# Shaping a minibinder interface on an acyl-CoA thioesterase

The target was an acyl-CoA thioesterase from unclassified Betaproteobacteria, possibly a single domain of the protein.

Target sequence: MPKPFERERLIRFSHCDPAGIVYFVNFFDMVGGVVEDWFREAVGLPFQEMHLERRIGFPIVNTGCEFFRPAHLGDTLRLELAIAKLGRSSIEFVVRGSVGGEEKFRAKHKVALVSLDTWRPLPIPADMRAKMQPFVL

Starting minibinder, 70 residues: SEFERESIDLDFGFNDDDPGISLRDIYERAIKNLKEELEAVLNAENIDIQTASVIEYKISLVEDFIKLYQ

A model of the two together, with the target as the first chain:
Amino acid sequence: MPKPFERERLIRFSHCDPAGIVYFVNFFDMVGGVVEDWFREAVGLPFQEMHLERRIGFPIVNTGCEFFRPAHLGDTLRLELAIAKLGRSSIEFVVRGSVGGEEKFRAKHKVALVSLDTWRPLPIPADMRAKMQPFVL
Amino acid sequence: SEFERESIDLDFGFNDDDPGISLRDIYERAIKNLKEELEAVLNAENIDIQTASVIEYKISLVEDFIKLYQ
């Protein structure tokens, strides 16, 4: 069983169209946020340390989302993160968003480890990989 | 808005097995392609505002990545 990682987000006025339905681009932003939280909390690698001290990054190389049902102003969205595939340089996340147990969207979000000096992929170090492995489906 | 859309995808063509791949080149190509796509949408007889908004968001996302890695 993969180790769970989850966050909650309140759907606010700024996320929504005039009918109170969430604009889908805001789901992408929330996916990015939960991935950042996961790096900080599960891997112990906040983006500031990653970028400024280690001179590495995990830029997005693929992102996509399936939308099942709308989310609305005032909903509390539960975001669950797991890893579908842990590659040589890449991590494929699956992030699910739900409200009251009802799935609203499912995102696939792929990042790749690169050097910020060369912009080329680097293999994920073994110590990082070990911290990531518990979240693999 | 229409929230029952099947999917929305942004794929940069990354190949995990190619050690010579450059993320800068991939991102620069993606911006060029996205701007061409946006121009086509904006020049259509009936402008699809939702599609244009998605493309503009994708462009801004890629531009932010480039700035981060300068």
């Amino acid at each position: 069983m993969p180790k769970p990682f989850e966050r909650e987000r309140l759907i606010r006025f700024s996320h929504c169209d005039p009918a109170g339905i969430v604009y889908f681009v805001n789901f992408f932003d929330m996916v990015g946020g939960v991935v950042e939280d996961w790096f900080r909390e599960a891997v112990g690698l906040p983006f500031q340390e990653m970028h400024l001290e280690r001179r590495i990054g995990f830029p997005i190389v693929n992102t996509g989302c399936e939308f099942f049902r709308p989310a609305h102003l005032g909903d509390t969205l539960r975001l669950e993160l797991a890893i579908a595939k842990l590659g040589r340089s890449s991590i494929e996340f699956v992030v699910r968003g739900s409200v009251g147990g009802e799935e609203k969207f499912r995102a696939k979000h792929k990042v790749a480890l690169v050097s910020l000096d060369t912009w080329r992929p680097l293999p994920i170090p073994a110590d990082m990989r070990a911290k990531m492995q518990p979240f693999v489906l | 808005s229409e929230f029952e859309r099947e999917s929305i995808d942004l794929d940069f063509g990354f190949n995990d097995d190619d050690p010579g791949i450059s993320l800068r080149d991939i991102y620069e190509r993606a911006i060029k392609n996205l701007k061409e796509e946006l121009e086509a949408v904006l020049n259509a007889e009936n402008i699809d505002i939702q599609t244009a908004s998605v493309i503009e968001y994708k462009i801004s996302l890629v531009e932010d990545f480039i700035k981060l890695y300068q």

The site centred on an exposed target strand, V61 to F67, which paired with a binder strand. Around it lay a hydrophobic helical patch (target F24, V25 and F28), a polar turn (target G87 to S90) and a loop surface (target P59, I60, V114, L116 and W119).

All structures and outcomes were computed rather than measured. Each round mutated the working design, the best binder so far, and its mutations were carried forward only if predicted binding improved.

## The paired strand and its flanks

Round 1 introduced P19E and Y69N, and predicted recognition of the target remained intact. Binder position 19, already peripheral, kept no steady contact. The asparagine at the end of the second helix still touched target L116 and W119 but gave up G57 and P59, suggesting that the tyrosine ring was dispensable.

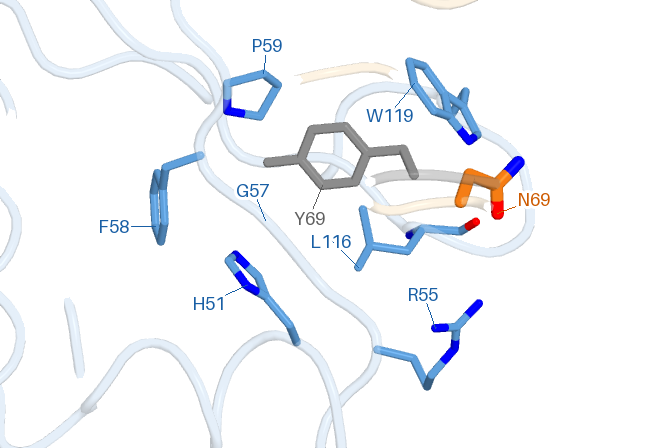
Y69N near target P59, L116 and W119, with the old side chain gray, the new one orange and target residues blue. Only one of the repeated predictions is pictured each time, with dashes for its possible hydrogen bonds; the text follows the consensus of the predictions, so the two can differ.

Round 2, E6K with F12V, was judged neutral for modelled binding. The lysine lay against target F24 and formed a backbone hydrogen bond with F67. The valine lost contact with target I60 but preserved the backbone pairing with V61, which requires no aromatic ring.

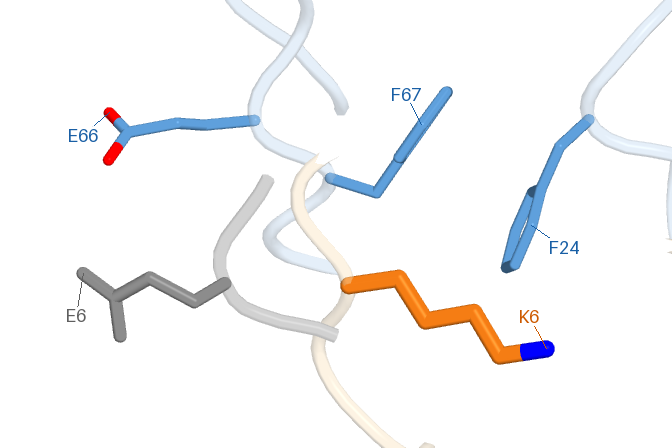
E6K beside target F24, E66 and F67.

In round 3, the predicted consequence of I8V, D16E and Y69N was preserved binding. The smaller valine lost target F24 and F67, while the glutamate shifted its hydrogen bonding from target R88 and S89 to S90. The asparagine behaved as before. Small gains and losses may have cancelled.

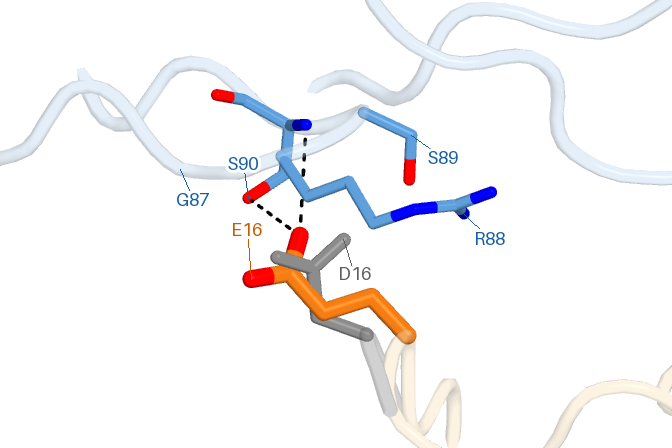
D16E at the target turn from G87 to S90.

With F12R and Y27F, in round 4, the target was expected to be held far more weakly. The complex could not be modelled reliably, so the new contacts were unknown. Arginine brought charge to a position facing hydrophobic target I60 and V61, and phenylalanine lacked the hydroxyl that had bonded to the target I60 backbone. Either could have been responsible.

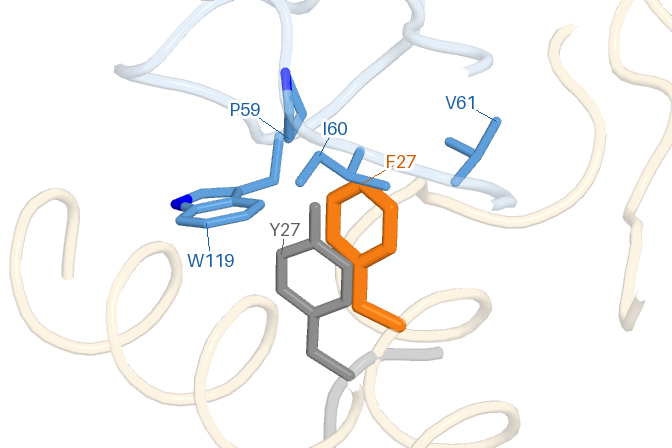
Y27F with target P59, I60, V61 and W119.

In the I8V and Y57M variant of round 5, computed recognition was essentially unchanged. This time the valine kept all of the isoleucine's partners, so its losses in round 3 were not inevitable. The methionine retained target V25 but no longer reached F28.

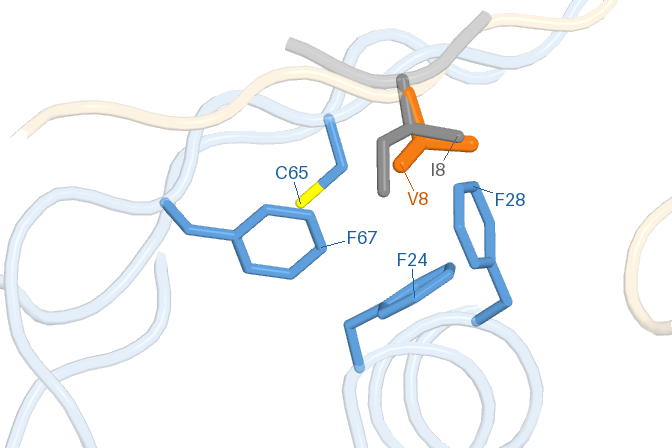
I8V among target F24, F28, C65 and F67.

Round 6 paired F12W with V54L and proved neutral in the prediction. Tryptophan covered target I60 and V61 but lost the backbone bond to V61. The leucine reached across target F24, V25 and F28, while binder I8 withdrew from both phenylalanines, so burial was perhaps merely redistributed.

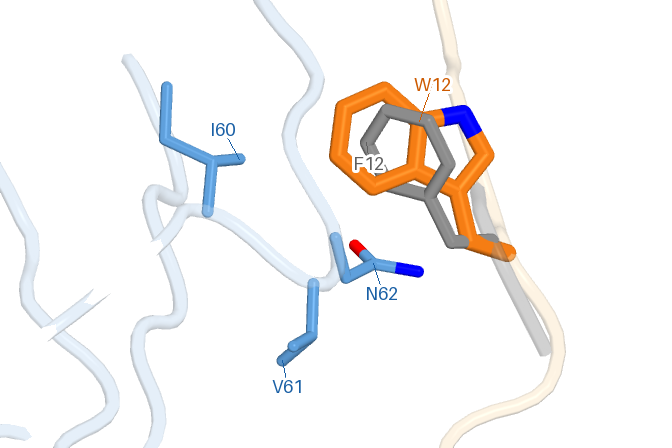
F12W against target I60, V61 and N62.

Round 7, I21V with L61V, left predicted binding much as it was. The valine at binder position 21 lost target P121, whereas that at binder position 61 gained target I60. The starting sequence remained the working design.

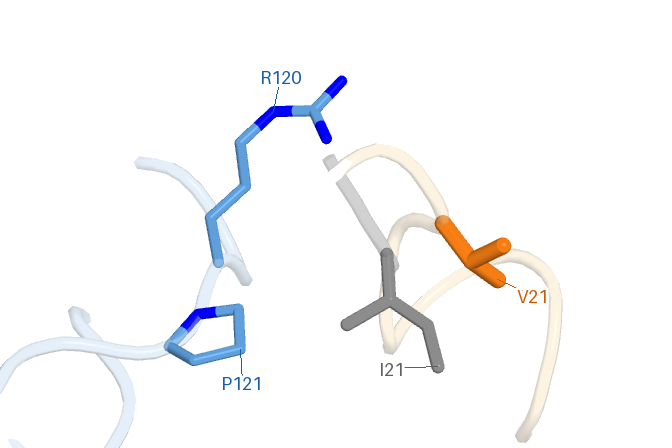
I21V near target R120 and P121.

## The polar turn and the binder's amino-terminal segment

With D16E and Y57F, in round 8, the target was predicted to be held more tightly, and both entered the working design. The longer glutamate hydrogen-bonded to the backbone of target S89 and S90 and to the S90 hydroxyl, plausibly seating its carboxylate better in the turn. The phenylalanine added target F24 to the existing V25 and F28 contacts. Neither mutation was tested alone.

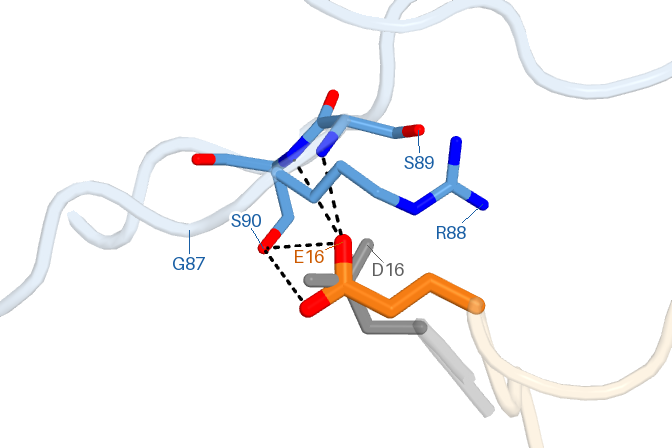
D16E alongside target R88, S89 and S90.

In the D9S and E16Q variant of round 9, modelled recognition was poorer. Binder position 9 was marginal before and after. Glutamine kept a bond to the target S90 side chain but none to the turn's backbone, consistent with a neutral amide accepting hydrogen bonds less strongly than a carboxylate.

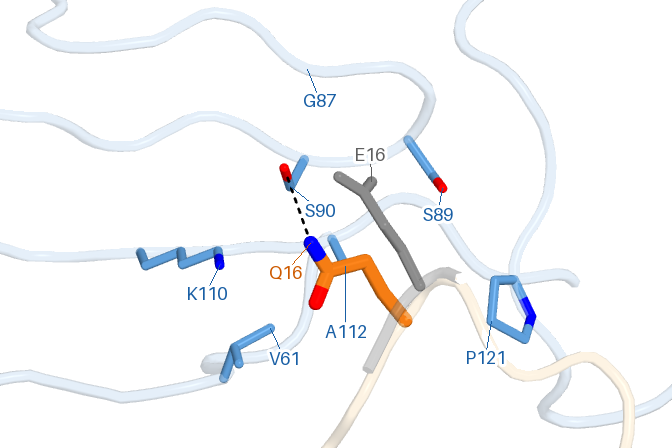
E16Q with target S89, S90 and A112.

Round 10, F3I with F12W, was a setback for predicted binding. Binder F3 had rested along target F67 to P70, a stretch that isoleucine only grazed. Tryptophan again lost the backbone bond to target V61. Its tolerance in round 6 pointed towards F3I, although V54L might have compensated there.

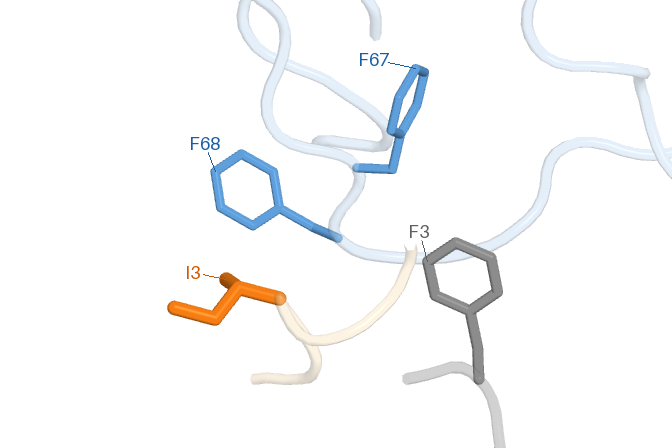
F3I near target F67 and F68, with the old binder superimposed on the new pose.

The computed consequence of E6Q, D11T and E16D in round 11 was weakened binding. The glutamine preserved backbone pairing with target F67, and the threonine hydrogen-bonded to target N62. At the turn, aspartate retained only the bond to the target S90 side chain, suggesting that reach mattered as well as charge. Binder I21 also lost target R120 and P121.

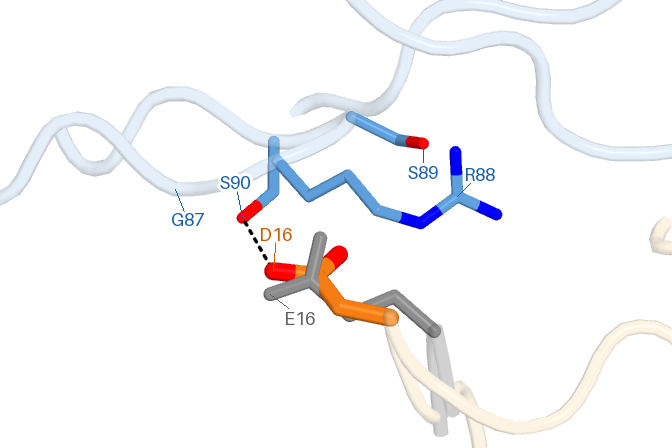
E16D beside target G87, R88, S89 and S90.

## The loop surface and neighbouring sites

With E6K, R24L and Y69N, in round 12, a tighter hold on the target was predicted, and all were retained. The lysine kept the backbone bond to target F67. Leucine replaced arginine against target W119, offering the indole a nonpolar neighbour, and binder N69 gained a bond from its backbone to target R55. E6K and Y69N had appeared in neutral rounds, making R24L a plausible but unproven source of the gain.

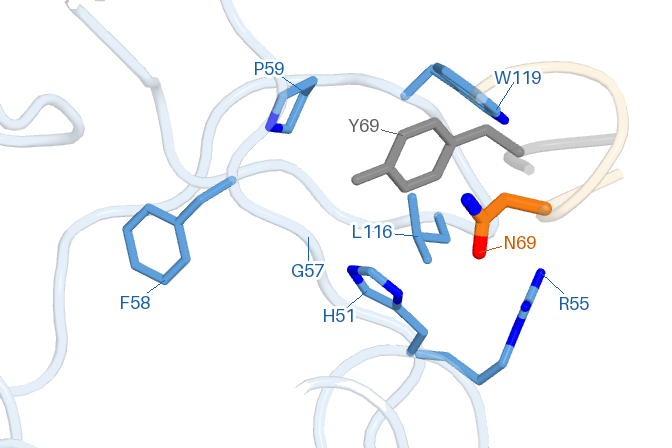
Y69N with target R55, P59, L116 and W119.

In the L23V and F57M variant of round 13, predicted recognition was better, and it became the working design. Valine exchanged target P59 and V61 for V114 and W119 while keeping its backbone bond to W119. Methionine had the same partners as phenylalanine, target V25 and F28, so the compact valine's fit seemed the likelier explanation.

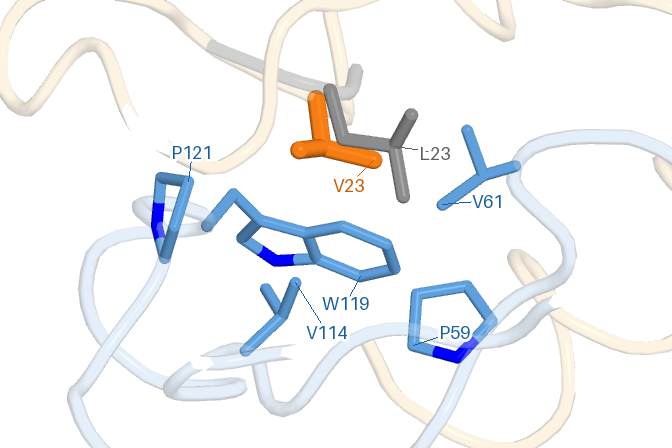
L23V among target P59, V61, V114 and W119.

Round 14, S7F with E16Y, was unfavourable for modelled binding. The phenylalanine gained contact with target G64 to E66. Tyrosine touched target V61 and A112 but forfeited the S90 hydrogen bond and replaced a salt bridge to target K110 with a hydrogen bond. The added aromatic surface apparently did not repay those polar losses.

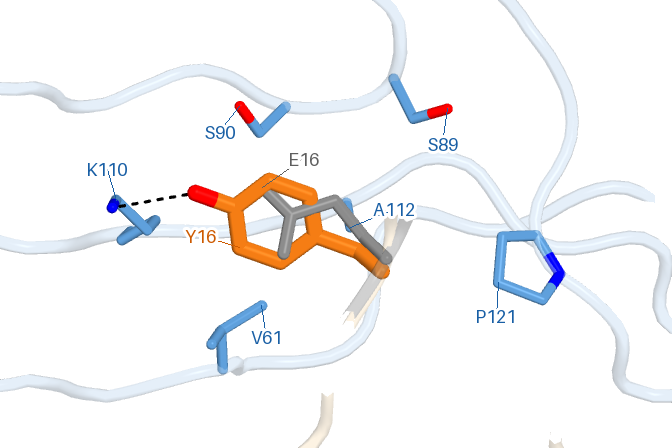
E16Y near target V61, S90, K110 and A112.

In round 15, K6H, I8S and Y27V greatly weakened predicted binding. Histidine lost the backbone bond to target F67. Serine lost both the pairing with target C65 and the hydrophobic contacts with F24, V25, F28 and F67. Valine relinquished target P59 and the bond to the I60 backbone. Several anchors thus seemed to fail together.

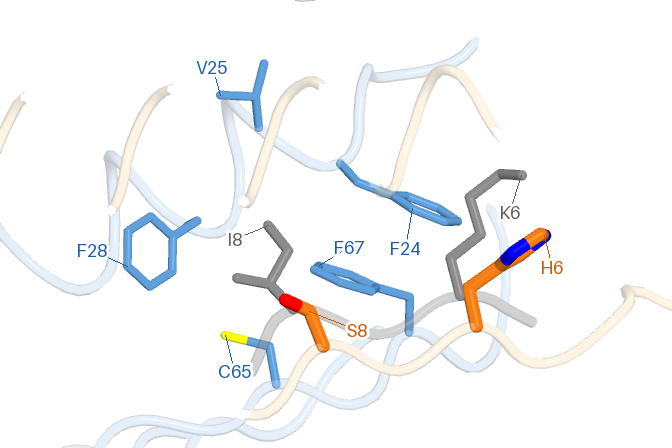
I8S and K6H with target F24, F28, C65 and F67.

## The central strand and the helices beside it

With F12V, M57F and F65W, in round 16, the target was expected to be held more tightly, and all were carried forward. Valine maintained the pairing with target V61, and the restored phenylalanine reached target F24. Tryptophan shifted binder position 65 from target P59, L116 and W119 to target I60 and T63. Binder D9 and L10 also gained hydrogen bonds to target N62, suggesting a better-seated strand.

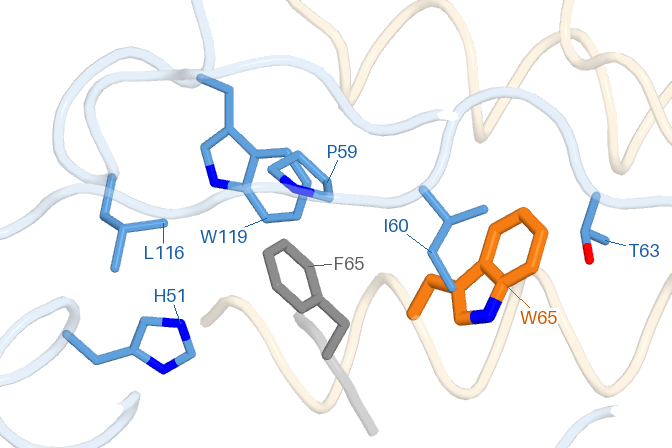
F65W among target P59, I60, T63 and W119.

In the L10T, E16T and I21M variant of round 17, computed recognition was far poorer. No dependable arrangement of the complex emerged to explain this. Binder L10 had paired with target T63 and binder E16 had bonded throughout the turn, making those positions likelier causes than the peripheral binder I21.

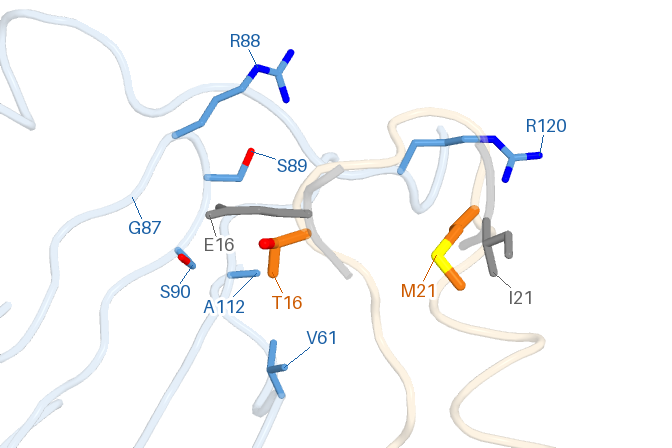
E16T and I21M with target R88, S89, S90 and R120.

Round 18 combined R5I, N33E and L61M, which were favourable for predicted binding and were kept. Isoleucine settled against target F24 and F67, where arginine had only brushed F67. Methionine engaged target F28 and T63, where leucine had made little contact. Binder position 33 had no steady contact before or after, so added hydrophobic burial probably accounted for the gain.

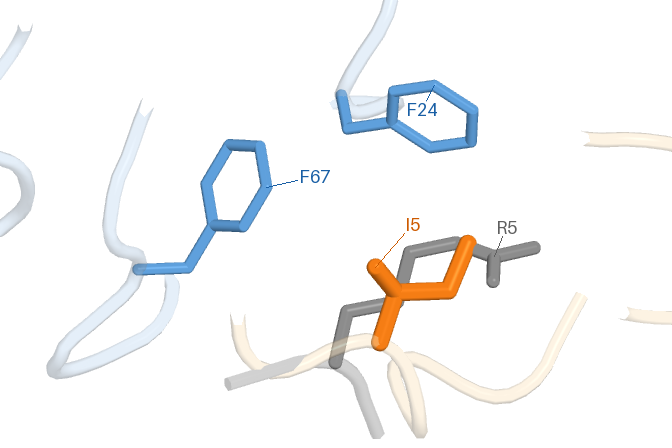
R5I against target F24 and F67.

## The interface as a whole

The round 18 design was the best overall, with a confidently modelled interface and far better predicted binding than the start. It carried R5I, E6K, F12V, D16E, L23V, R24L, N33E, Y57F, L61M, F65W and Y69N.

Final sequence: SEFEIKSIDLDVGFNEDDPGISVLDIYERAIKELKEELEAVLNAENIDIQTASVIEFKISMVEDWIKLNQ

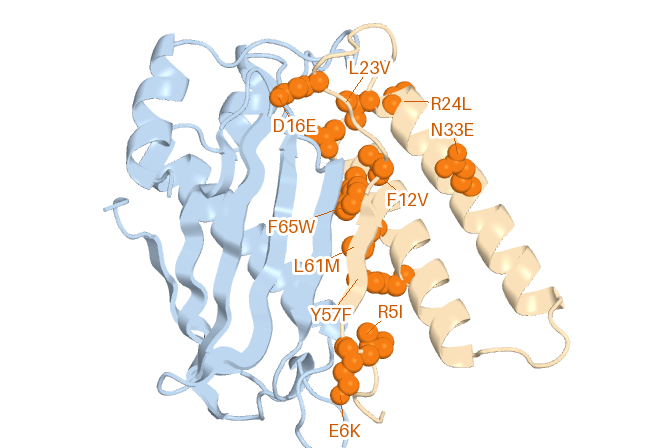
The final complex, with the target pale blue, the binder pale orange and side chains differing from the start as orange spheres.

Because mutations were always combined, preferences at single positions remained inferences. The predictions favoured backbone pairing of binder positions 6, 8, 10 and 12 with target F67, C65, T63 and V61. They also favoured hydrophobic cover beside that pairing: binder I5, I8, F57 and M61 around target F24, F28 and F67, and binder W65 over target I60 and T63. In the binder, valine was tolerated at position 8 and methionine at 57, and valine sufficed at 12.

At the polar turn, the predictions favoured the charge and reach of glutamate at binder position 16, since every variant that replaced it fared worse. Around target W119 they favoured aliphatic binder V23 and L24, with binder Y27 bonding to the target I60 backbone. Binder F14 contacted target V61, A112 and P121 but was never varied.

The binder changes to avoid, on the evidence of the poorest predicted combinations, were small polar residues at 8, 10 or 16, arginine at 12 and loss of the tyrosine at 27. Histidine at 6 and removal of the aromatic ring at 3 also warranted caution.